Side-chain swaps in a nanobody against ribosomal protein L7ae

The target is 50S ribosomal protein L7ae from unclassified Eubacteriales.

Target sequence: MLENKIYSMLSLCQRAGKLCSGSFTCEKAIKNGKCKVLIIAEDVTGNTKPDFENMCKYYKVPMYTFSSKEKLGKYIGKSERAVVGIMDNNFATKIEGMLKQV

Starting nanobody, numbered sequentially along the chain: QVQLVESGGGLVQAGGSLRLACIASGRTSSIGLMAWFRQAPGKEREFVAAIGWITDLSYYGESVKGRFTISRDNAKNTVYLQMNRLKPEDTAVYFCAARRKNRAVTSGGSLEYFWGQGTQVTVSS

The predicted pose of the binder on its target:
């Protein structure tokens, strides 16, 4: 049930206009300070994961892994998404607390 | 340090089934998620399935949905991959992988997988 709570919060965050998604958009949000927490899907392969890991370390953005590309996209009403970014401190605090448990 | 040992690979006819096992040892209390990946000759490693070590989180790659089932037995520190209705396209080396419980990368967390040695699955037509 914990995963359903995380998905519900991501959906709400998206509807509130406080979520970014996709590699290009999330990269910009990290670099300009708008991204408060980054989530990368478990099934991401290749250089995307280490590239975002290095970027988040440099810009001091907490980064976690969760879900699949398919499910991240589904619960925010979009196609597959390798990454999503939380752009609001209140959403970020709640979601981060749940992500630490998975 | 976590060590992962796979077993159960082999040769099977198309339409058949195999069950892979991955036994984890070492610091298993630090595991957050176990996964299976596969790599066919000349191709990049592909995600197959993952399962949360404590939670009921499970994920499947699109090419295996409905045919493969991931499960765990925490008393034995083991994750299983039940592979049904196997196709020649499923031929690959299958790797067990584990990652630590989520911790922010900025706080010293790592998203890196620990990898097993791999087990060969060959599906003949």
């Amino acid at each position: 049930m914990l995963e359903n709570k995380i998905y519900s919060m991501l959906s709400l965050c998206q509807r509130a206009g406080k979520l970014c998604s996709g590699s290009f958009t999330c990269e910009k949000a990290i670099k300009n300070g708008k991204c408060k927490v980054l989530i990368i899907a478990e099934d991401v392969t290749g250089n995307t994961k280490p590239d975002f890991e290095n970027m988040c370390k440099y810009y001091k953005v907490p980064m976690y892994t969760f879900s699949s590309k398919e499910k991240l996209g589904k619960y925010i009403g979009k196609s597959e998404r390798a990454v999503v970014g939380i752009m609001d401190n209140n959403f970020a605090t709640k979601i981060e607390g749940m992500l630490k448990q998975v | 340090q976590v060590q992962l040992v796979e077993s159960g690979g082999g040769l099977v006819q198309a339409g058949g089934s195999l069950r892979l096992a991955c036994i984890a040892s070492g610091r298993t209390s630090s595991i957050g998620l176990m996964a299976w990946f596969r790599q066919a000759p000349g191709k990049e490693r592909e995600f197959v399935a993952a399962i949360g070590w404590i939670t009921d989180l499970s994920y499947y790659g699109e090419s295996v949905k409905g045919r493969f089932t991931i499960s765990r037995d925490n008393a034995k520190n083991t994750v299983y991959l039940q592979m049904n209705r196997l196709k020649p396209e499923d031929t690959a080396v299958y790797f067990c992988a584990a990652r630590r419980k989520n911790r922010a990368v900025t706080s010293g967390g790592s998203l890196e997988y620990f990898w097993g040695q791999g087990t060969q699955v060959t599906v003949s037509s």

Every structure and change in binding described here is a computed prediction, not an experimental observation.

1. The first candidate is Y113F in CDR3, where the tyrosine hydrogen-bonds to the side chain and backbone of target E42. Placed in the starting design, the swap shifts predicted binding favorably and is kept. The phenylalanine only grazes target E42 and K49, and binder L111 loses contact with target Y64. Perhaps the hydroxyl's bonds do not repay the cost of taking it out of water.

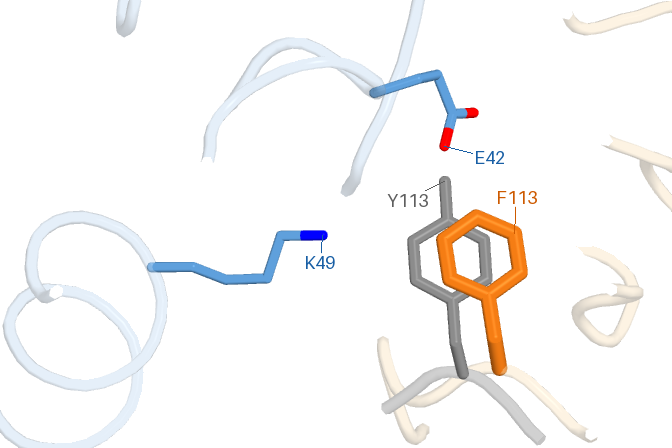
Y113F, with the old side chain in gray, the new one in orange, and target E42 and K49 in blue. Each close-up shows one of several predicted models, with close polar atoms joined by dashes; the description keeps to bonds found in a majority of the models.

2. R99Y replaces a CDR3 arginine that lies against target E42 and T65 and forms a salt bridge with E42. This variant is predicted to bind far less strongly, so the arginine stays. The variant cannot be placed reliably on the target, plausibly because tyrosine has no positive charge to offer the glutamate.

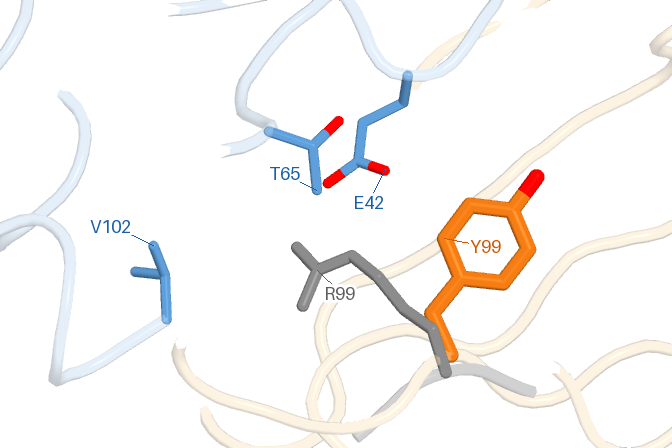
R99Y laid onto the earlier design's pose, with target E42, T65 and V102.

3. S58I changes a CDR2 serine whose backbone hydrogen-bonds to target K71. With this swap, the nanobody is expected to bind about as strongly, and serine is retained. The isoleucine merely brushes K71, while binder L57 gains contact with target V102 and binder T55 loses target E3. These small changes may cancel.

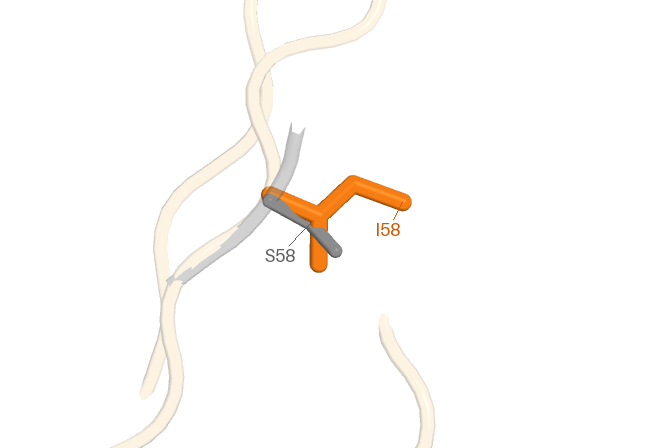
S58I, with no target residue near enough to be drawn.

4. V105Q alters a CDR3 valine that rests on target K57 and M63 and pairs backbone to backbone with M63. Following the swap, modelled binding is weaker, so valine stays. The glutamine hardly reaches M63, the backbone bond is gone, and binder N102 stops packing against target T65. A β-branched, nonpolar residue probably holds the loop better against this target strand.

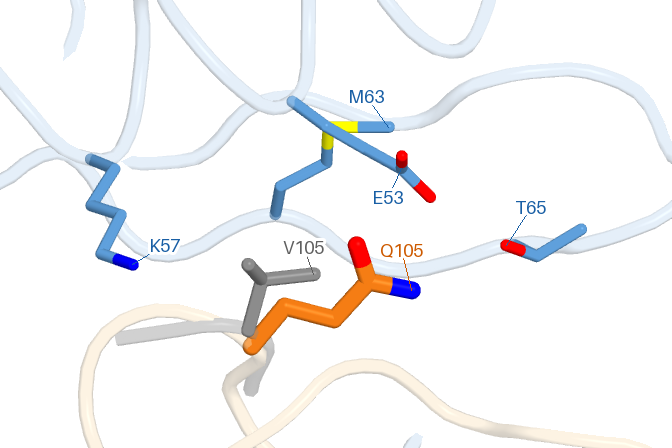
V105Q beside target E53, K57, M63 and T65.

5. Y59G removes a CDR2 ring that covers target E42, S67, S68 and K71, where the tyrosine also hydrogen-bonds to the S67 backbone. The swap strongly disfavors predicted binding and is dropped. No dependable arrangement of the complex emerges. Glycine presumably leaves this patch uncovered and may also loosen the binder's backbone.

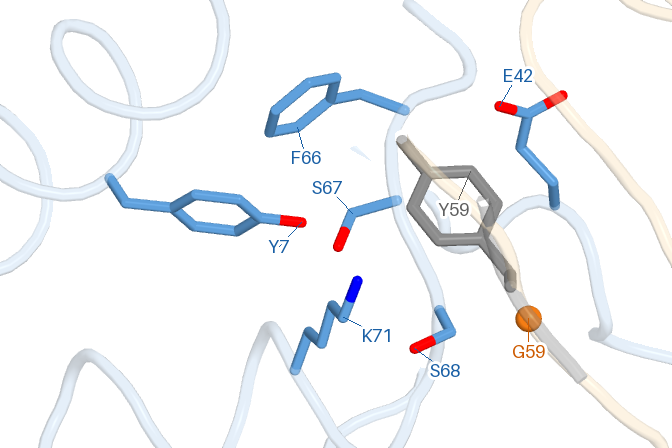
Y59G with target Y7, E42, F66, S67, S68 and K71.

6. E112Y replaces a CDR3 glutamate that has no lasting contact with the target. In the best design so far, it shifts computed binding favorably and joins Y113F. The tyrosine lies against K49 and E53 on a target helix and hydrogen-bonds to E53, while binder L111 regains target Y64. The likely gain is new contact surface, along with the removal of a negative charge near E53.

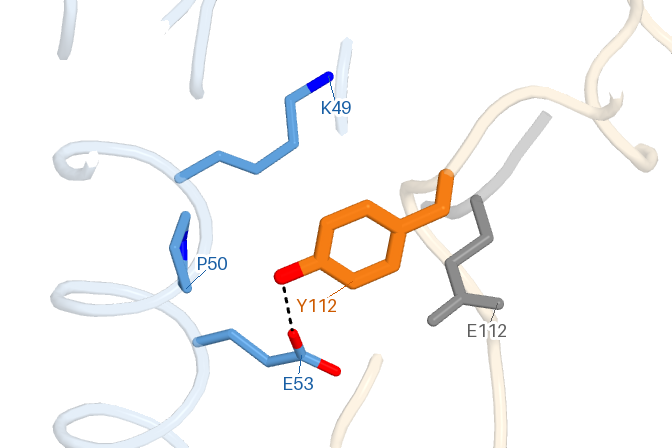
E112Y beside target K49, P50 and E53.

7. Y59R/L111V changes two loops at once. Binder Y59 now touches target E42, S67 and K71, while L111 in CDR3 sits among target K49, E53, M63, Y64 and T65. This candidate is expected to bind far less strongly and is set aside. Its placement is too uncertain to show contacts. Arginine may be repelled by target K71, or valine may be too short, but the pair cannot separate these effects.

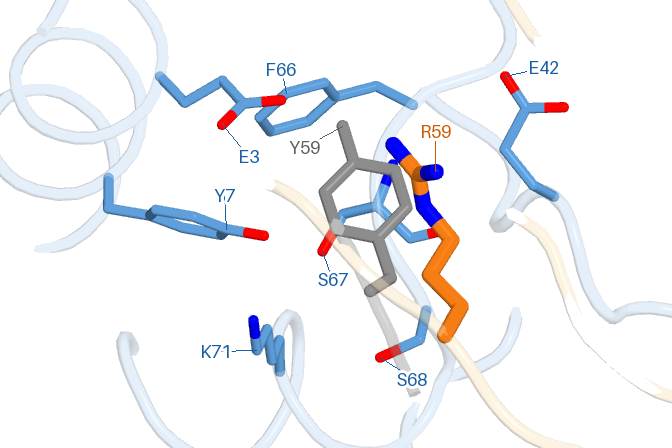
Y59R with nearby target residues, including E42, S67, S68 and K71.

8. N102Q/Y112K alters two CDR3 residues. Binder N102 leans on target Y64 and hydrogen-bonds to the backbone of target T65, L99 and V102, while binder Y112 engages target K49 and E53. So edited, the nanobody is predicted to bind much less strongly, and neither swap is kept. No convincing complex is found. Lysine would bring a like charge near target K49, and glutamine may overreach the asparagine's partners; either could be responsible.

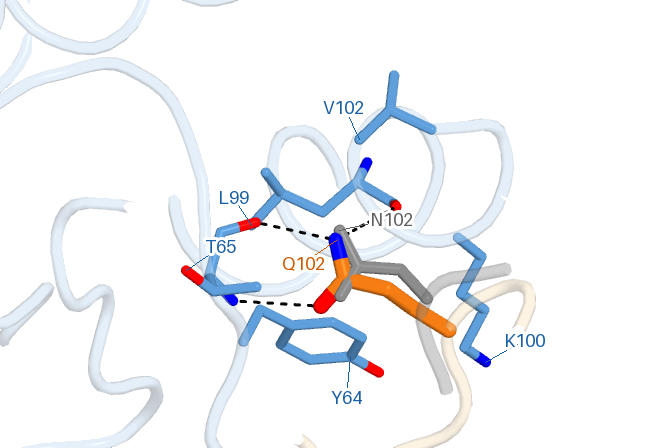
N102Q with target Y64, T65, L99, K100 and V102.

9. Y59H puts a smaller ring where the tyrosine meets target E42, S67 and K71. Following the swap, predicted binding is about as strong as before, and tyrosine stays. Histidine contacts target S67, S68 and K71 and hydrogen-bonds to the S67 backbone, while binder R99 loses a bond to the backbone of target V102. The imidazole seems to cover enough of the patch to substitute.

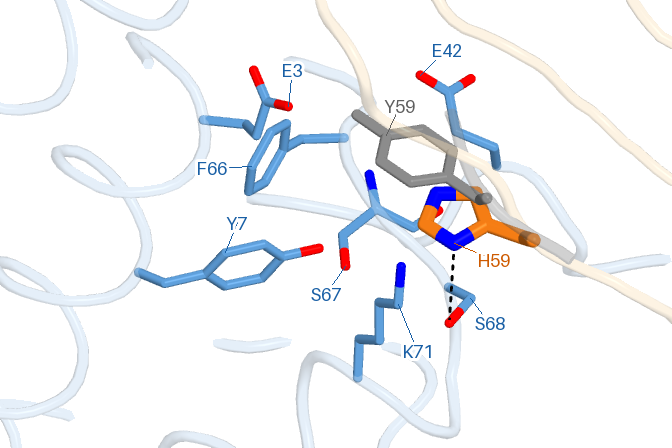
Y59H among target residues including E42, S67, S68 and K71.

10. F113R introduces a positive charge where the phenylalanine only skims target E42. This CDR3 swap heavily disfavors modelled binding and is discarded. With no trustworthy placement, contacts cannot explain the loss. Although E42 looks like a partner for arginine, target K49 is also nearby, and the site may simply prefer a nonpolar ring.

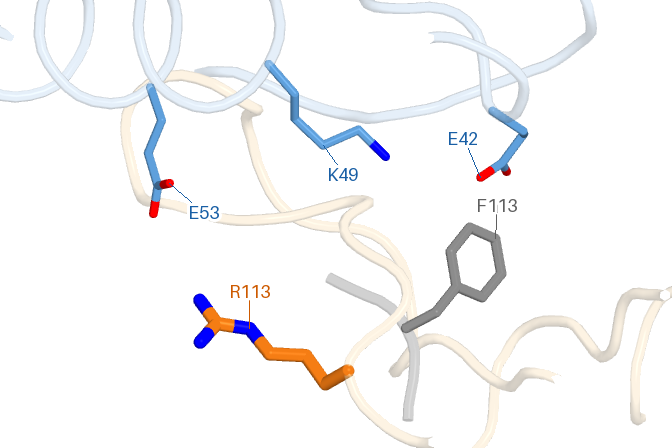
F113R laid onto the earlier design's pose, with target E42, K49 and E53.

11. Y59G/L111S swaps out the tyrosine lying on target E42, S67 and K71 and the leucine lodged among target K49, E53 and M63 through T65. Put into the best design so far, the pair shifts predicted binding sharply for the worse and is not kept. The binder has no well-defined position. Y59G was already very damaging alone, so this says little about the serine.

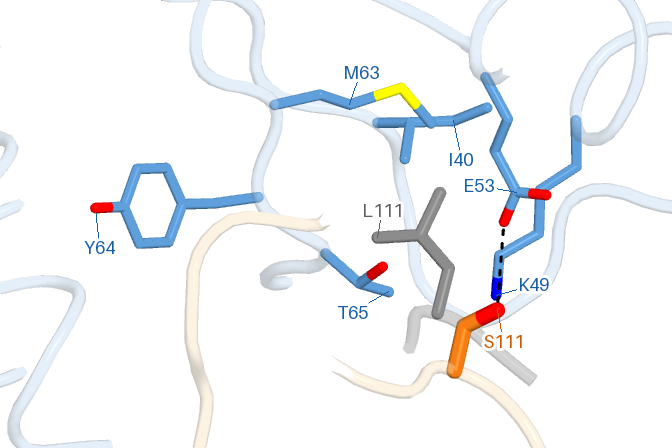
L111S with target I40, K49, E53, M63, Y64 and T65.

12. L111I reshapes that same leucine, which sits between the target helix carrying K49 and E53 and the strand from M63 to T65. The variant is predicted to bind more strongly and becomes the best design so far. Isoleucine keeps contact with K49, M63 and T65, and its backbone gains a hydrogen bond to K49. Its β-branch may orient the main chain for that bond while preserving hydrophobic bulk.

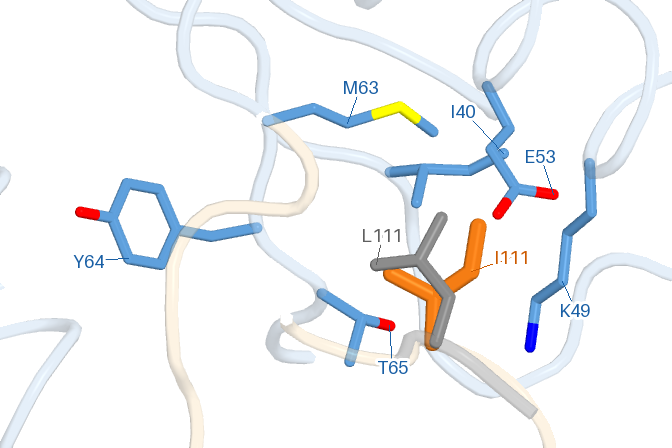
L111I with target I40, K49, E53, M63, Y64 and T65.

13. F113Y restores the hydroxyl to a ring in light contact with target E42 and K49. With this swap, the nanobody is expected to bind far less strongly, so phenylalanine remains. The tyrosine hydrogen-bonds to E42 again, but binder I111 loses its backbone bond to target K49. Satisfying the hydroxyl may pull the loop out of its better position.

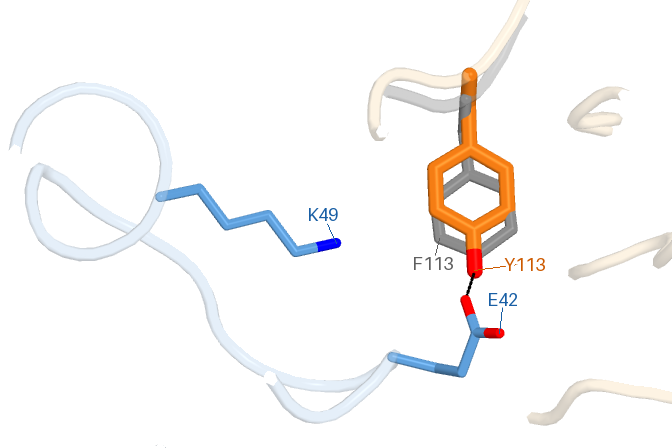
F113Y beside target E42 and K49.

14. N102Q/F113Y combines that same swap near target E42 and K49 with a lengthening of the asparagine that touches target Y64 and bonds to the T65, L99 and V102 backbone. Following both swaps, computed binding is much weaker, and neither is adopted. Glutamine keeps the bonds to target T65 and V102 but misses L99, and the tyrosine bonds to E42. Binder I111 lets go of target M63 and its bond to K49, and binder R99 stops packing against E42, though binder V105 gains target E53. F113Y alone could account for the drop, leaving glutamine's share unknown.

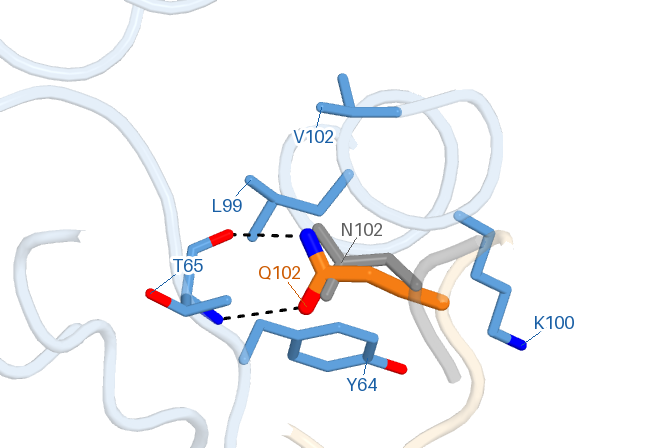
N102Q beside target Y64, T65, L99, K100 and V102.

15. Y59H returns, now in the design carrying I111, where the tyrosine touches target E3 and S67 and bonds to the S67 backbone. The swap has a roughly neutral influence on predicted binding and is not carried forward. Histidine preserves that bond and rests on target S67 and S68, while binder T55 picks up target E3. Again, either ring appears adequate.

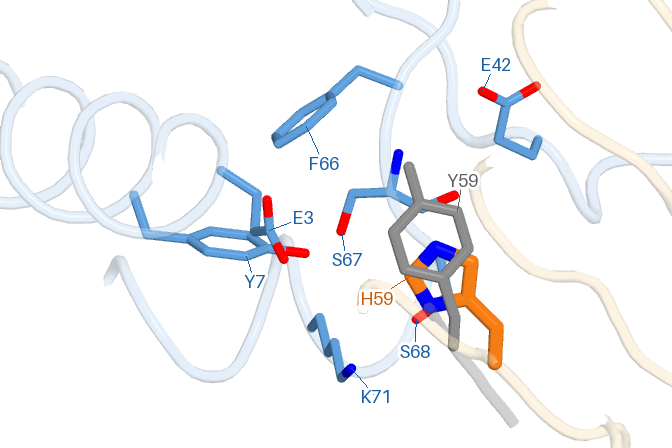
Y59H among target residues including E3, S67 and S68.

16. R99M puts a long, uncharged side chain in place of the arginine that contacts target T65 and pairs with target E42. In the best design so far, it shifts modelled binding very unfavorably, and arginine is retained. The complex is left poorly defined. Since neither tyrosine nor flexible methionine substitutes, the salt bridge is probably what matters.

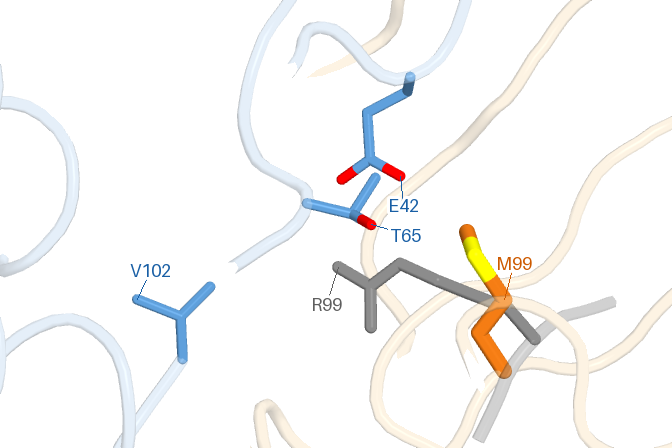
R99M with target E42, T65 and V102.

17. N102L puts a similarly sized hydrocarbon where the asparagine meets target Y64 and bonds to the backbone of target T65, L99 and V102. This candidate is expected to bind far less strongly and is dropped. Leucine settles against target Y64, T65 and V102 without those hydrogen bonds, and binder I111 loses its bond to target K49. Packing apparently cannot replace a polar partner for the target's exposed backbone.

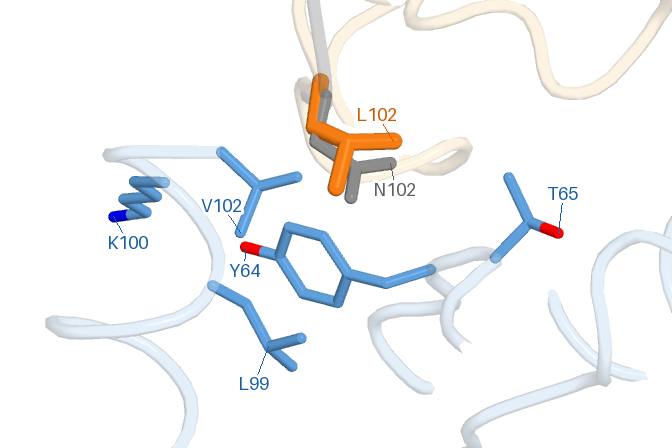
N102L with target Y64, T65, L99, K100 and V102.

18. A104Y enlarges a CDR3 alanine tucked against target P62 and Y64. Edited this way, the nanobody is predicted to bind much less strongly, so alanine stays. The tyrosine finds no stable contact, binder V105 loses its backbone bond to target M63, and binder T106 and D56 leave target K60 and M1, respectively. New contacts from binder Y59 and N102 do not compensate. The ring is probably too large and lifts the loop off the strand.

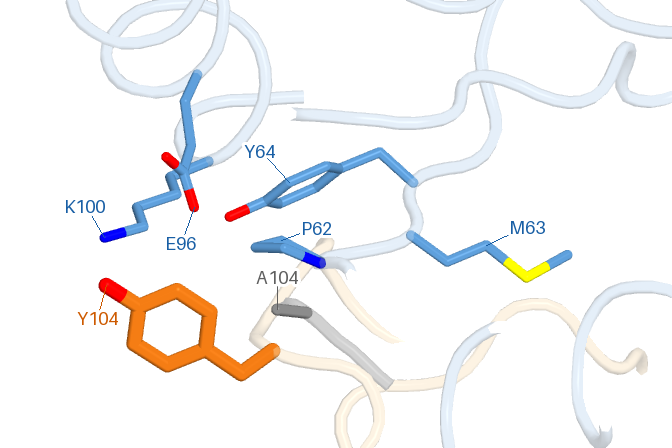
A104Y with target P62, M63, Y64, E96 and K100.

19. Y59L/A104S replaces the tyrosine that touches target E3 and bonds to the S67 backbone, along with the alanine on target P62 and Y64. Following these swaps, predicted binding is stronger, and both are kept. Leucine covers target E42, S67, S68 and K71 without the hydrogen bond. Serine keeps alanine's contacts and adds a bond to the backbone of target M63. The backbones of binder D56 and L57 also bond to target E3, and binder V105 gains target E53. Both loops may be better seated, but neither swap can be credited alone.

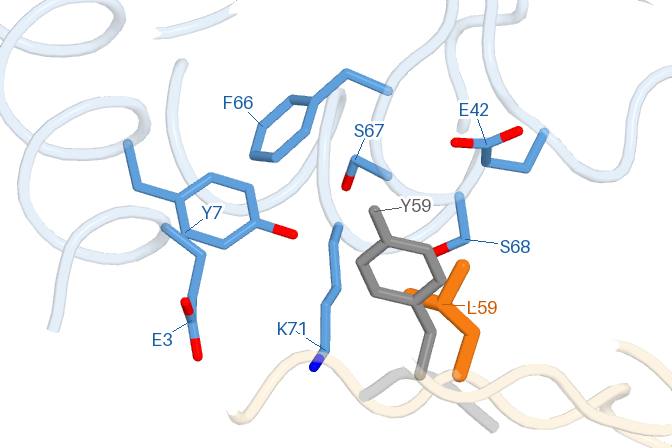
Y59L among target residues including E3, E42, S67, S68 and K71.

The best design overall carries Y59L/A104S/L111I/E112Y/Y113F. It is predicted to bind far better than the starting nanobody, with a confidently modelled interface.

Final sequence: QVQLVESGGGLVQAGGSLRLACIASGRTSSIGLMAWFRQAPGKEREFVAAIGWITDLSLYGESVKGRFTISRDNAKNTVYLQMNRLKPEDTAVYFCAARRKNRSVTSGGSIYFFWGQGTQVTVSS

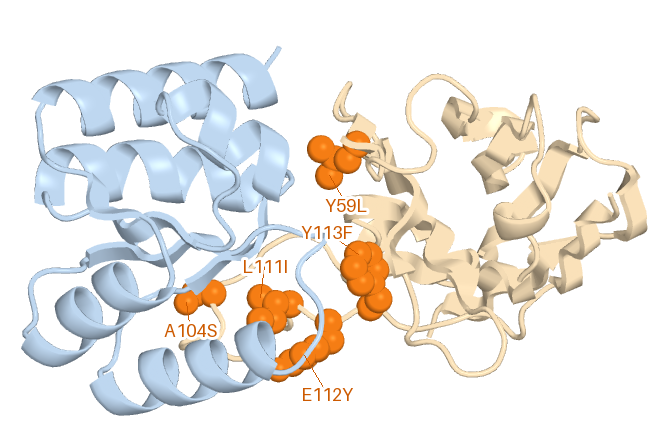
The final complex, with the target in pale blue, the binder in pale orange, and side chains that differ from the start as orange spheres.

The predictions favor a binder whose CDR3 lies closely along target P62 to T65 and reaches the helix bearing target K49 and E53. On the binder, that means arginine at 99 to pair with target E42, asparagine at 102 to bond to the target backbone, a small residue such as alanine or serine at 104, and valine at 105 to support backbone pairing with target M63. They also favor isoleucine at 111 between helix and strand, tyrosine at 112 against target E53, and phenylalanine at 113. In CDR2, position 59 appears to need enough bulk to cover the patch around target S67, which tyrosine, histidine and leucine all supply, though leucine appears only alongside A104S.

The predictions argue against glycine at binder position 59, an uncharged residue at 99, a nonpolar one at 102, a large ring at 104, glutamine at 105, and tyrosine or arginine at 113. The hydrogen bonds most worth preserving seem to be those that fasten CDR3 to the target strand, whereas an extra bond from position 113 to target E42 comes with weaker predicted binding.